# A nanobody against an archaeal PUA-like domain protein

The target is the rRNA small subunit methyltransferase F RNA-binding PUA-like domain-containing protein of Candidatus Korarchaeum cryptofilum. Its site mixes basic side chains, nonpolar patches and exposed loop backbone.

Target sequence: MKEFLEWVKDWFGSEISGVELFPSGKDKIRACSPEAKVEISNVFLRGVYVAKRAPYGFIISIEGSFIIGRSAKRHLVDLSESDFRRWMRGDYIELKLPEKGVYIVRYGEVFAGSGYYDGRVLRNLIPKVRTLEREG

Starting nanobody (VHH): EVQLLESGGGLVQPGGSLRLSCAASGRTGSVDFMAWFRQAPGKERELVSEINWNDKIYYADSVKGRFTISRDNSKNTLYLQMNSLKPEDTAVYYCNAEYDEGDDIDDYWGQGTLVTVSS

Predicted complex (target, then binder):
Amino acid sequence: MKEFLEWVKDWFGSEISGVELFPSGKDKIRACSPEAKVEISNVFLRGVYVAKRAPYGFIISIEGSFIIGRSAKRHLVDLSESDFRRWMRGDYIELKLPEKGVYIVRYGEVFAGSGYYDGRVLRNLIPKVRTLEREG
Amino acid sequence: EVQLLESGGGLVQPGGSLRLSCAASGRTGSVDFMAWFRQAPGKERELVSEINWNDKIYYADSVKGRFTISRDNSKNTLYLQMNSLKPEDTAVYYCNAEYDEGDDIDDYWGQGTLVTVSS
């Protein structure tokens, strides 16, 4: 948990507010309201999926991209309308970004998950089910 | 519960080829991502190649042009064709699959298959 919070602050320049973050299982981070945390056992507290550890850093969910991205100062990528439509279909986007690492994807006021930039390609980390819900 | 079983690793000379397989068994839902990772001694696990639910493919620069990822959905099997192998490809190769369980993401890892490239 401490590693994730330090990474969010250092990498995105973001301050988490309005939610409580907690570890879930061995590799996931979830969020809930502050009131829910006080009285709920882990079995009954599912929370909203925010992030998962991966070998290259953290994968950020769509909900996580909003929670982190709304106060982020760095490492947001704003897609054009045409690239955003491709992104929502699961495409990987070739573009030029300043650094390798995890970026939060934004289009206008919409936060659409995260991608990992390898220096040439932004890999799309959005699962299929989340894209179908947005199409629907 | 999903189980992943890798096979196809072994000892090969530089310039040789190997084909890795990863069979998925157990509960089979829609897979979102399947990938090959590798870990050399003393190094962190790194992504080698990935194929997503829309058949978009990624290769790490170090393997691009030499390795080919593919999958057979009818057999729930992921493949990695490795050509022109180099000593720096020596590593344990891991299969990884991510399944979407509604508002949660579950991922599974195989136990790994050793690839050694040495003369």

Every structure and effect on binding here comes from computation, not experiment. Numbering is sequential along each chain, not an antibody scheme. Replacements are always in the binder, and each variant is compared with the parent, the best design so far.

## I105->V

In CDR3, I105 rests on target P127, and its backbone hydrogen-bonds to target K28. If built, would this variant beat the parent?

Probably not; they are predicted to be even, so the parent stays. V105 makes no lasting contact, suggesting those interactions are dispensable here.

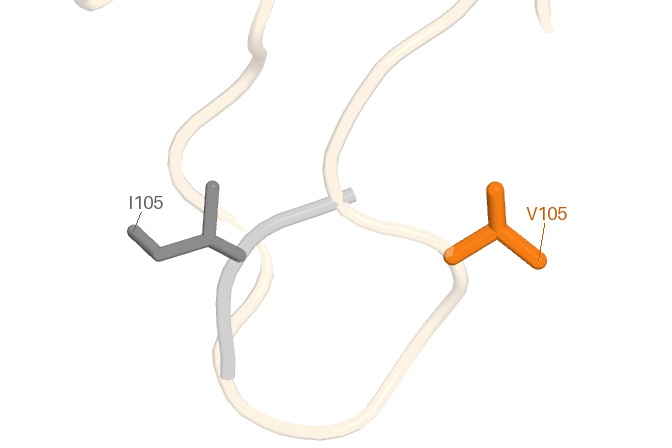
I105->V, with the old binder overlaid on the new pose (old side chain gray, new orange); no target residue, otherwise blue, is near enough to appear. Each close-up shows one of several predicted models, with close polar atoms joined by dashes; the text counts only contacts that most of the models share.

## W53->D + E98->F + D100->Y + D106->Y

W53 lies against target R89, G90, P127 and K128 and hydrogen-bonds to the I126 backbone. E98 and D106 pair with target K52 and K28; D100 has no stable partner. How would this variant fare?

Likely far worse, with no reliable pose. Lost ring packing or lost salt bridges could be responsible.

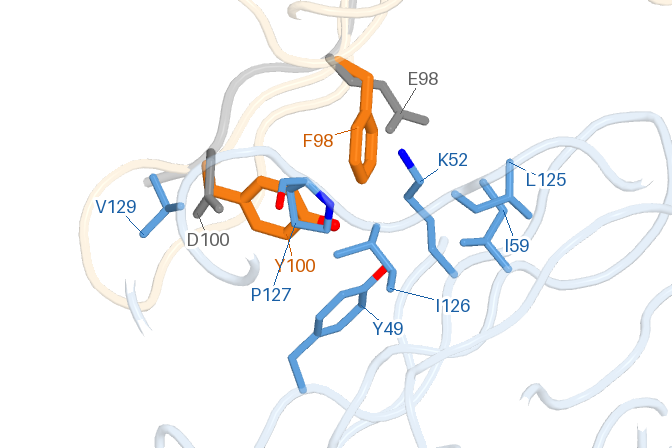
D100->Y + E98->F, overlaid on the parent's pose, near target Y49, K52 and P127.

## Y58->W

In CDR2, Y58 touches target Y92, D118 and R123 and hydrogen-bonds to D118. Would one anticipate weaker binding?

No, comparable binding is predicted, and the parent stays. W58 reproduces these contacts, plausibly because it too combines a ring with a hydrogen-bond donor.

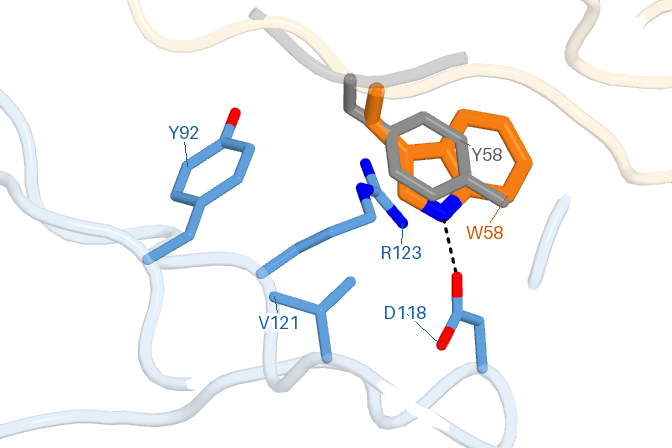
Y58->W beside target Y92, D118 and R123.

## N52->S

In CDR2, N52 hydrogen-bonds to the backbone of target G90. Does serine hurt or help?

It hurts predicted binding greatly, leaving no dependable pose. Serine may be too short to reach that backbone.

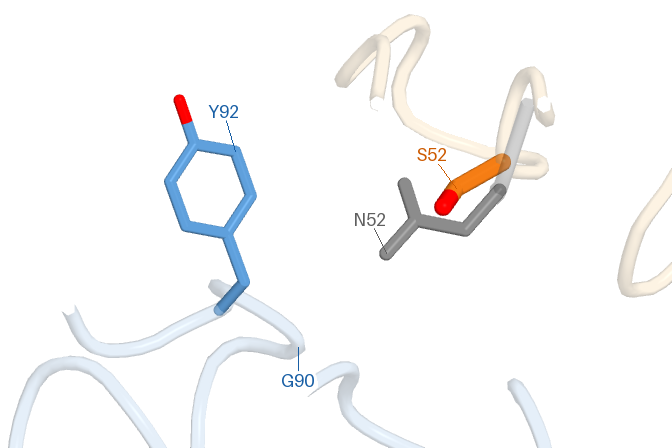
N52->S beside target G90 and Y92.

## N54->K + Y58->T

N54 hydrogen-bonds to the target's R89 backbone, while Y58 covers the patch around target Y92. What happens to the bound state?

It is predicted to be strongly destabilised, its geometry uncertain. Threonine lacks the ring, and lysine may disrupt the hydrogen bond; either could matter.

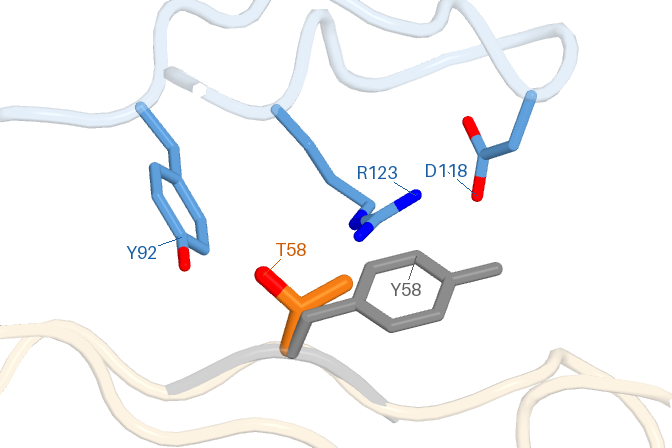
Y58->T, overlaid on the parent's pose, near target Y92, D118 and R123.

## W53->Q + E98->Q

W53 spans the target segments around G90 and P127, and E98 pairs with target K52. Would this variant beat the parent?

Probably not; it is predicted to fall far short, without a settled pose. Glutamine supplies neither the broad ring nor the charge, and either loss might explain this.

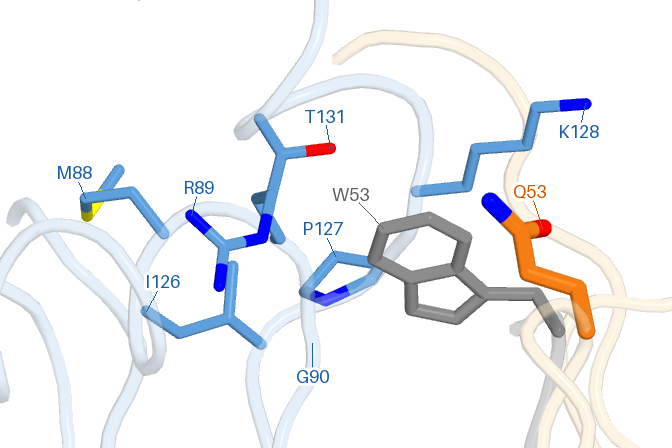
W53->Q, overlaid on the parent's pose, near target R89, G90, P127 and K128.

## I105->L

I105 touches target P127 and bonds through its backbone to target K28. How would leucine fare?

Likely on par with the parent, which stays. L105 keeps these contacts, so exact branching seems unimportant.

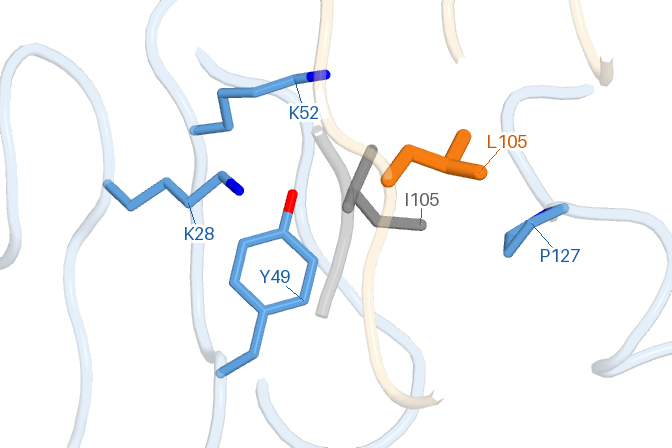
I105->L beside target K28, Y49 and P127.

## E50->D + N54->D + D103->H + D107->N

E50, D103 and D107 form salt bridges with target R123, R46 and K52. E50 also hydrogen-bonds to target Y92, and N54 to the target's R89 backbone. Would one anticipate weaker binding?

Yes, much weaker binding is predicted, with no clear placement. Shortening or neutralising the acids may break their bridges, though no replacement is isolated.

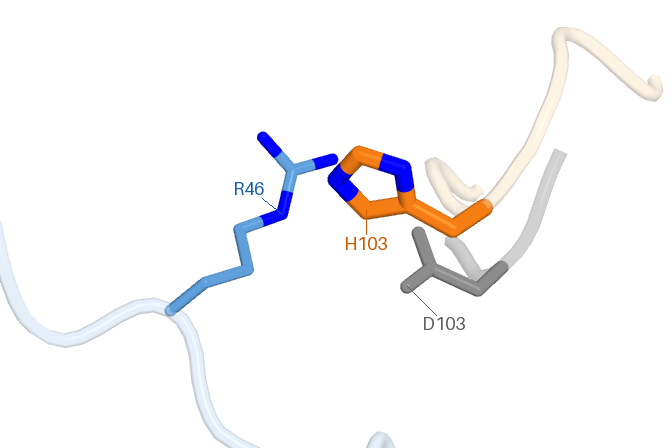
D103->H, overlaid on the parent's pose, near target R46.

## D32->L + F33->Y + N52->S + D103->W

In CDR1, D32 meets target P127 and K128, and F33 target L125 and I126. N52 and D103 engage target G90 and R46. Do these replacements hurt or help?

They hurt predicted binding severely, and no credible pose emerges. N52->S, damaging alone, could suffice.

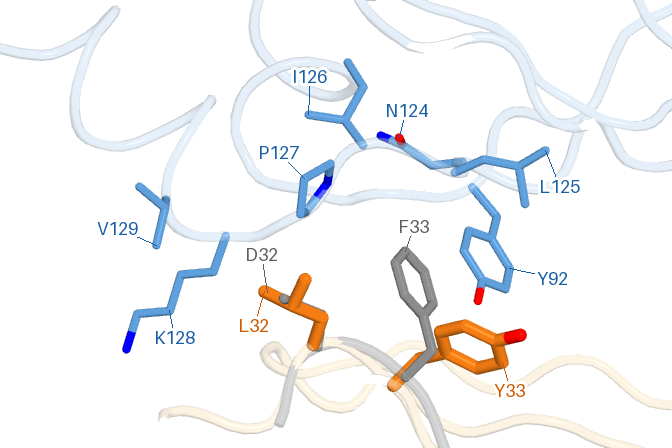
F33->Y + D32->L, overlaid on the parent's pose, near target L125, I126 and P127.

## S30->R + D32->N + Y58->W + D103->T

S30 has no stable partner, D32 hydrogen-bonds to the target's K128 backbone, Y58 covers target Y92, and D103 pairs with target R46. How is the bound state affected?

It is predicted to be stabilised, and this variant becomes the parent. Binder R30 stays free, N32 keeps only its packing against target P127, W58 preserves the tyrosine's contacts, and T103 grazes target R30.

Elsewhere, binder F37 gains target Y56, and N54 gains target G90 and a hydrogen bond to D91. Binder F33 and L47 lose target L125 and R123, respectively. The binder may sit more favourably, but no single replacement can be credited.

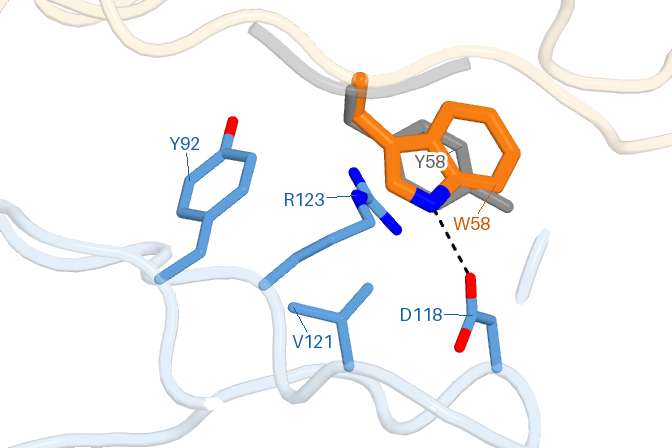
Y58->W beside target Y92, D118 and R123.

## I57->Y + D104->L + I105->V + D107->E

I57 grazes target Y92, and I105 meets target K28 and Y49. D104 bridges target K28 and R30, and D107 pairs with target K52. Would this variant beat the parent?

Probably not; it is predicted to fall far short, its pose unresolved. Losing the charge at 104 is one plausible cause.

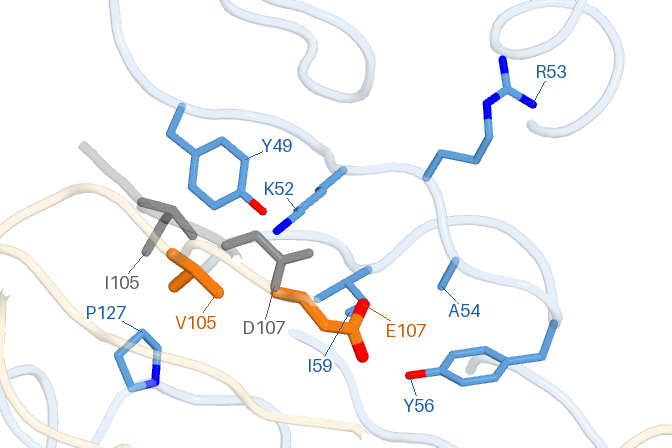
I105->V + D107->E near target Y49, K52 and P127.

## F33->D + W53->Q + W58->Y + D107->E

F33 now touches target I59, W53 and W58 cover the patches around target G90 and Y92, and D107 pairs with target K52. How would this variant fare?

Likely far worse, with no trustworthy pose. Tyrosine serves at 58 in the starting design, so suspicion falls on the other replacements, which include losses of aromatic packing.

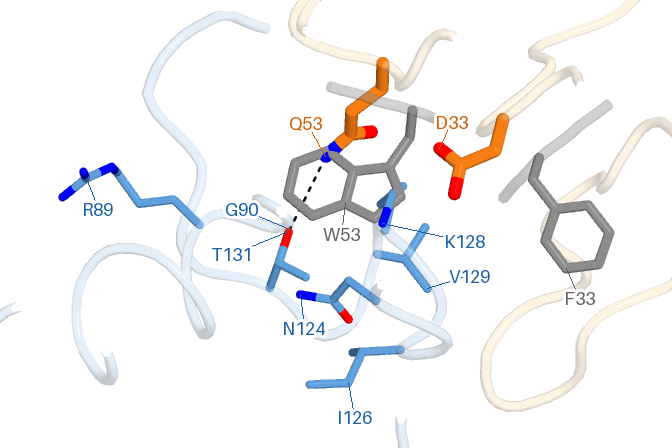
W53->Q + F33->D near target R89, G90, I126 and K128.

## F33->Y + D100->G

F33 rests on target I59, while D100 only brushes target P127. Would one anticipate weaker binding?

Yes, far weaker binding is predicted, and placement is uncertain. The hydroxyl may suit a nonpolar patch poorly, or glycine may loosen CDR3.

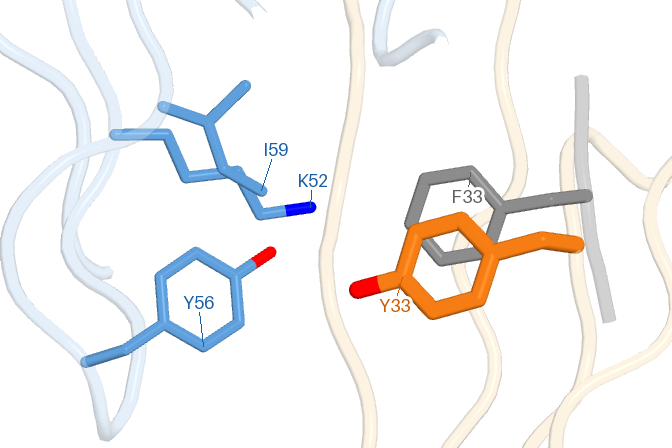
F33->Y beside target K52, Y56 and I59.

## D106->S

D106, originally paired with target K28, only skims it in this parent. Does serine hurt or help?

It helps predicted binding and is carried forward. S106 has no lasting partner, but binder F33 regains target L125, L47 reaches target Y56, and N52 adds a hydrogen bond to the target's N124 backbone. Shedding a poorly paired charge may let the interface settle.

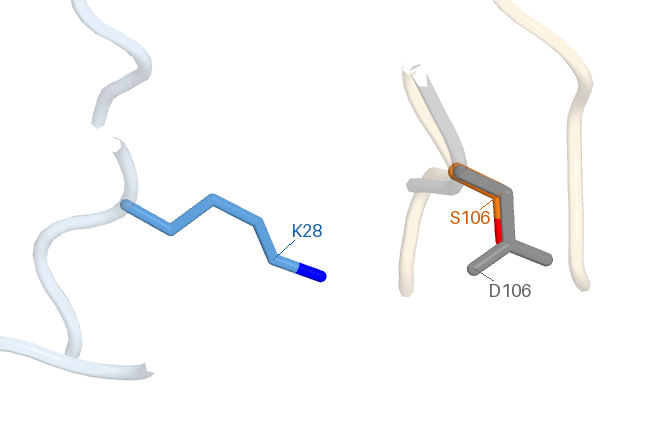
D106->S beside target K28.

## N32->Y + E98->K + D100->S + I105->L

N32 and D100 touch target P127 and V129, E98 pairs with target K52, and I105 meets target K28, Y49 and K52. What happens to the bound state?

It is predicted to be greatly destabilised, with no convincing pose. Charge reversal opposite target K52 is a plausible but unisolated cause.

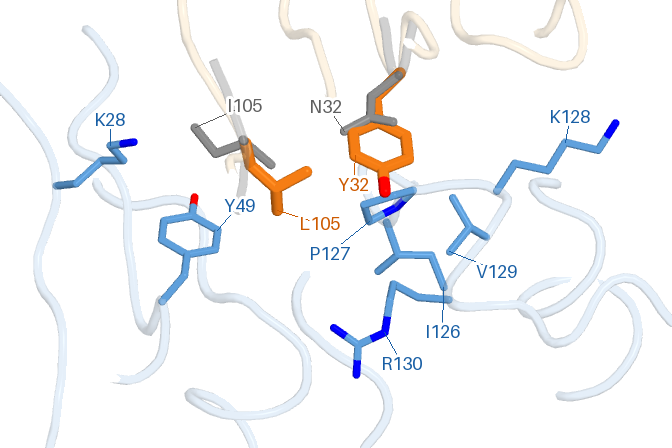
I105->L + N32->Y, overlaid on the parent's pose, near target K28, Y49 and P127.

## I57->T + I105->V

I57 brushes target Y92, and I105 lies against target K28, Y49 and K52. Would this variant beat the parent?

Most likely, yes; it is predicted to bind better and becomes the parent. T57 still grazes target Y92, while V105 keeps the backbone hydrogen bond to target K28 but packs only against Y49. Binder R30 reaches target K128, and E50 loses its hydrogen bond to target Y92. These contacts do not clearly explain the gain.

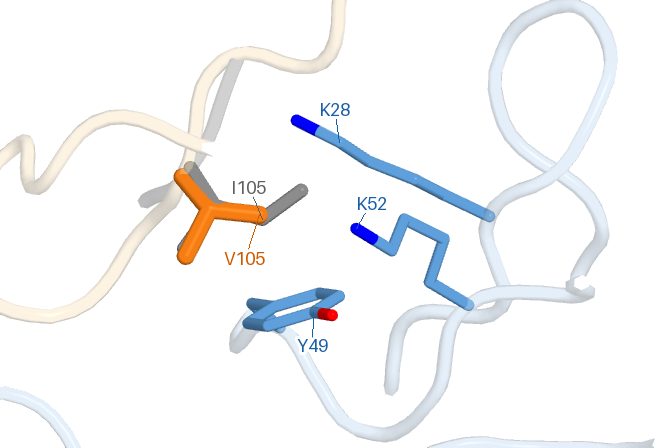
I105->V beside target K28, Y49 and K52.

## R30->K + F33->Y + N52->K + D100->V

Binder R30 touches target K128, F33 covers target I59 and L125, and D100 skims target P127. N52 hydrogen-bonds to the target backbone at G90 and N124. How would this variant fare?

Likely far worse, without a reliable pose. Lysine may fit poorly at 52, although the other replacements could contribute.

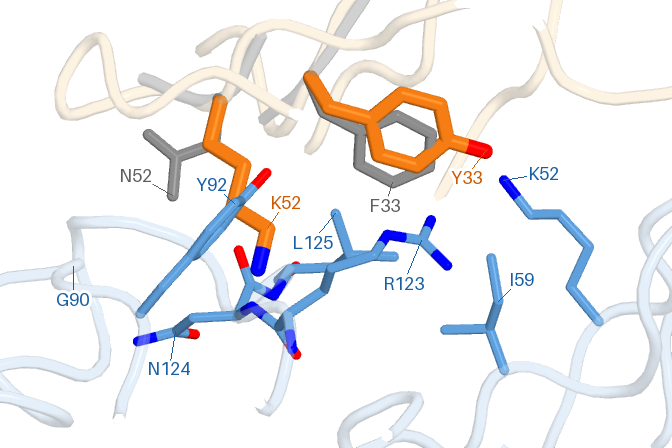
F33->Y + N52->K near target I59, G90, N124 and L125.

## N32->W + F33->M

N32 rests on target P127, and F33 on target I59 and L125. Would one anticipate weaker binding?

Yes, much weaker binding is predicted, with no definite placement. Tryptophan may crowd the target loop, or methionine may substitute poorly for a flat ring.

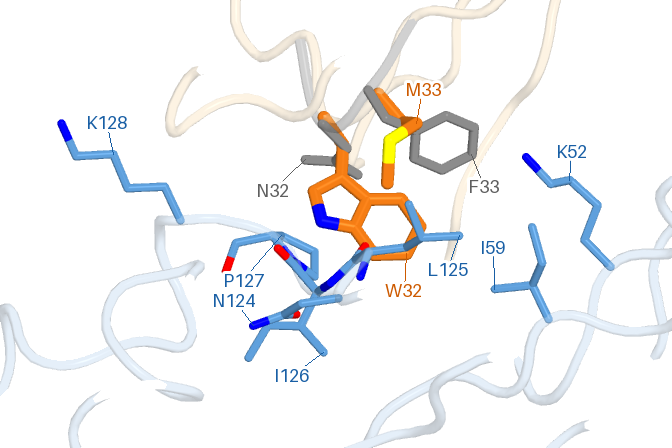
N32->W + F33->M near target I59, L125 and P127.

## What this target wants from a binder

The best design carries S30->R + D32->N + I57->T + Y58->W + D103->T + I105->V + D106->S and is predicted to bind far better than the start, with a confidently modelled interface.

Final sequence: EVQLLESGGGLVQPGGSLRLSCAASGRTGRVNFMAWFRQAPGKERELVSEINWNDKTWYADSVKGRFTISRDNSKNTLYLQMNSLKPEDTAVYYCNAEYDEGTDVSDYWGQGTLVTVSS

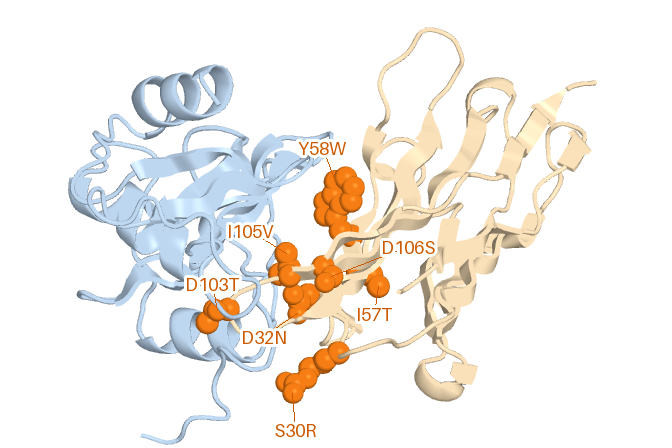
The final complex, target pale blue and binder pale orange, with side chains that differ from the start as orange spheres.

The predictions favor a CDR2 that grips exposed target backbone through N52, W53 and N54. Evidence is clearest for asparagine at 52, where serine alone is very costly. They also favor aromatic packing: F33 against target I59 and L125, W53 between target G90 and P127, and tyrosine or tryptophan at 58 hydrogen-bonding to target D118.

Acids appear useful where firmly paired: E50 with target R123, E98 and D107 with target K52, and D104 with target K28 and R30. Small neutral polar residues suit binder positions 57, 103 and 106, while 105 accepts isoleucine, leucine or valine.

The predictions argue against replacing binder N52 and, more tentatively, F33, W53, N54 or the firmly paired acids, since those are altered only alongside other replacements.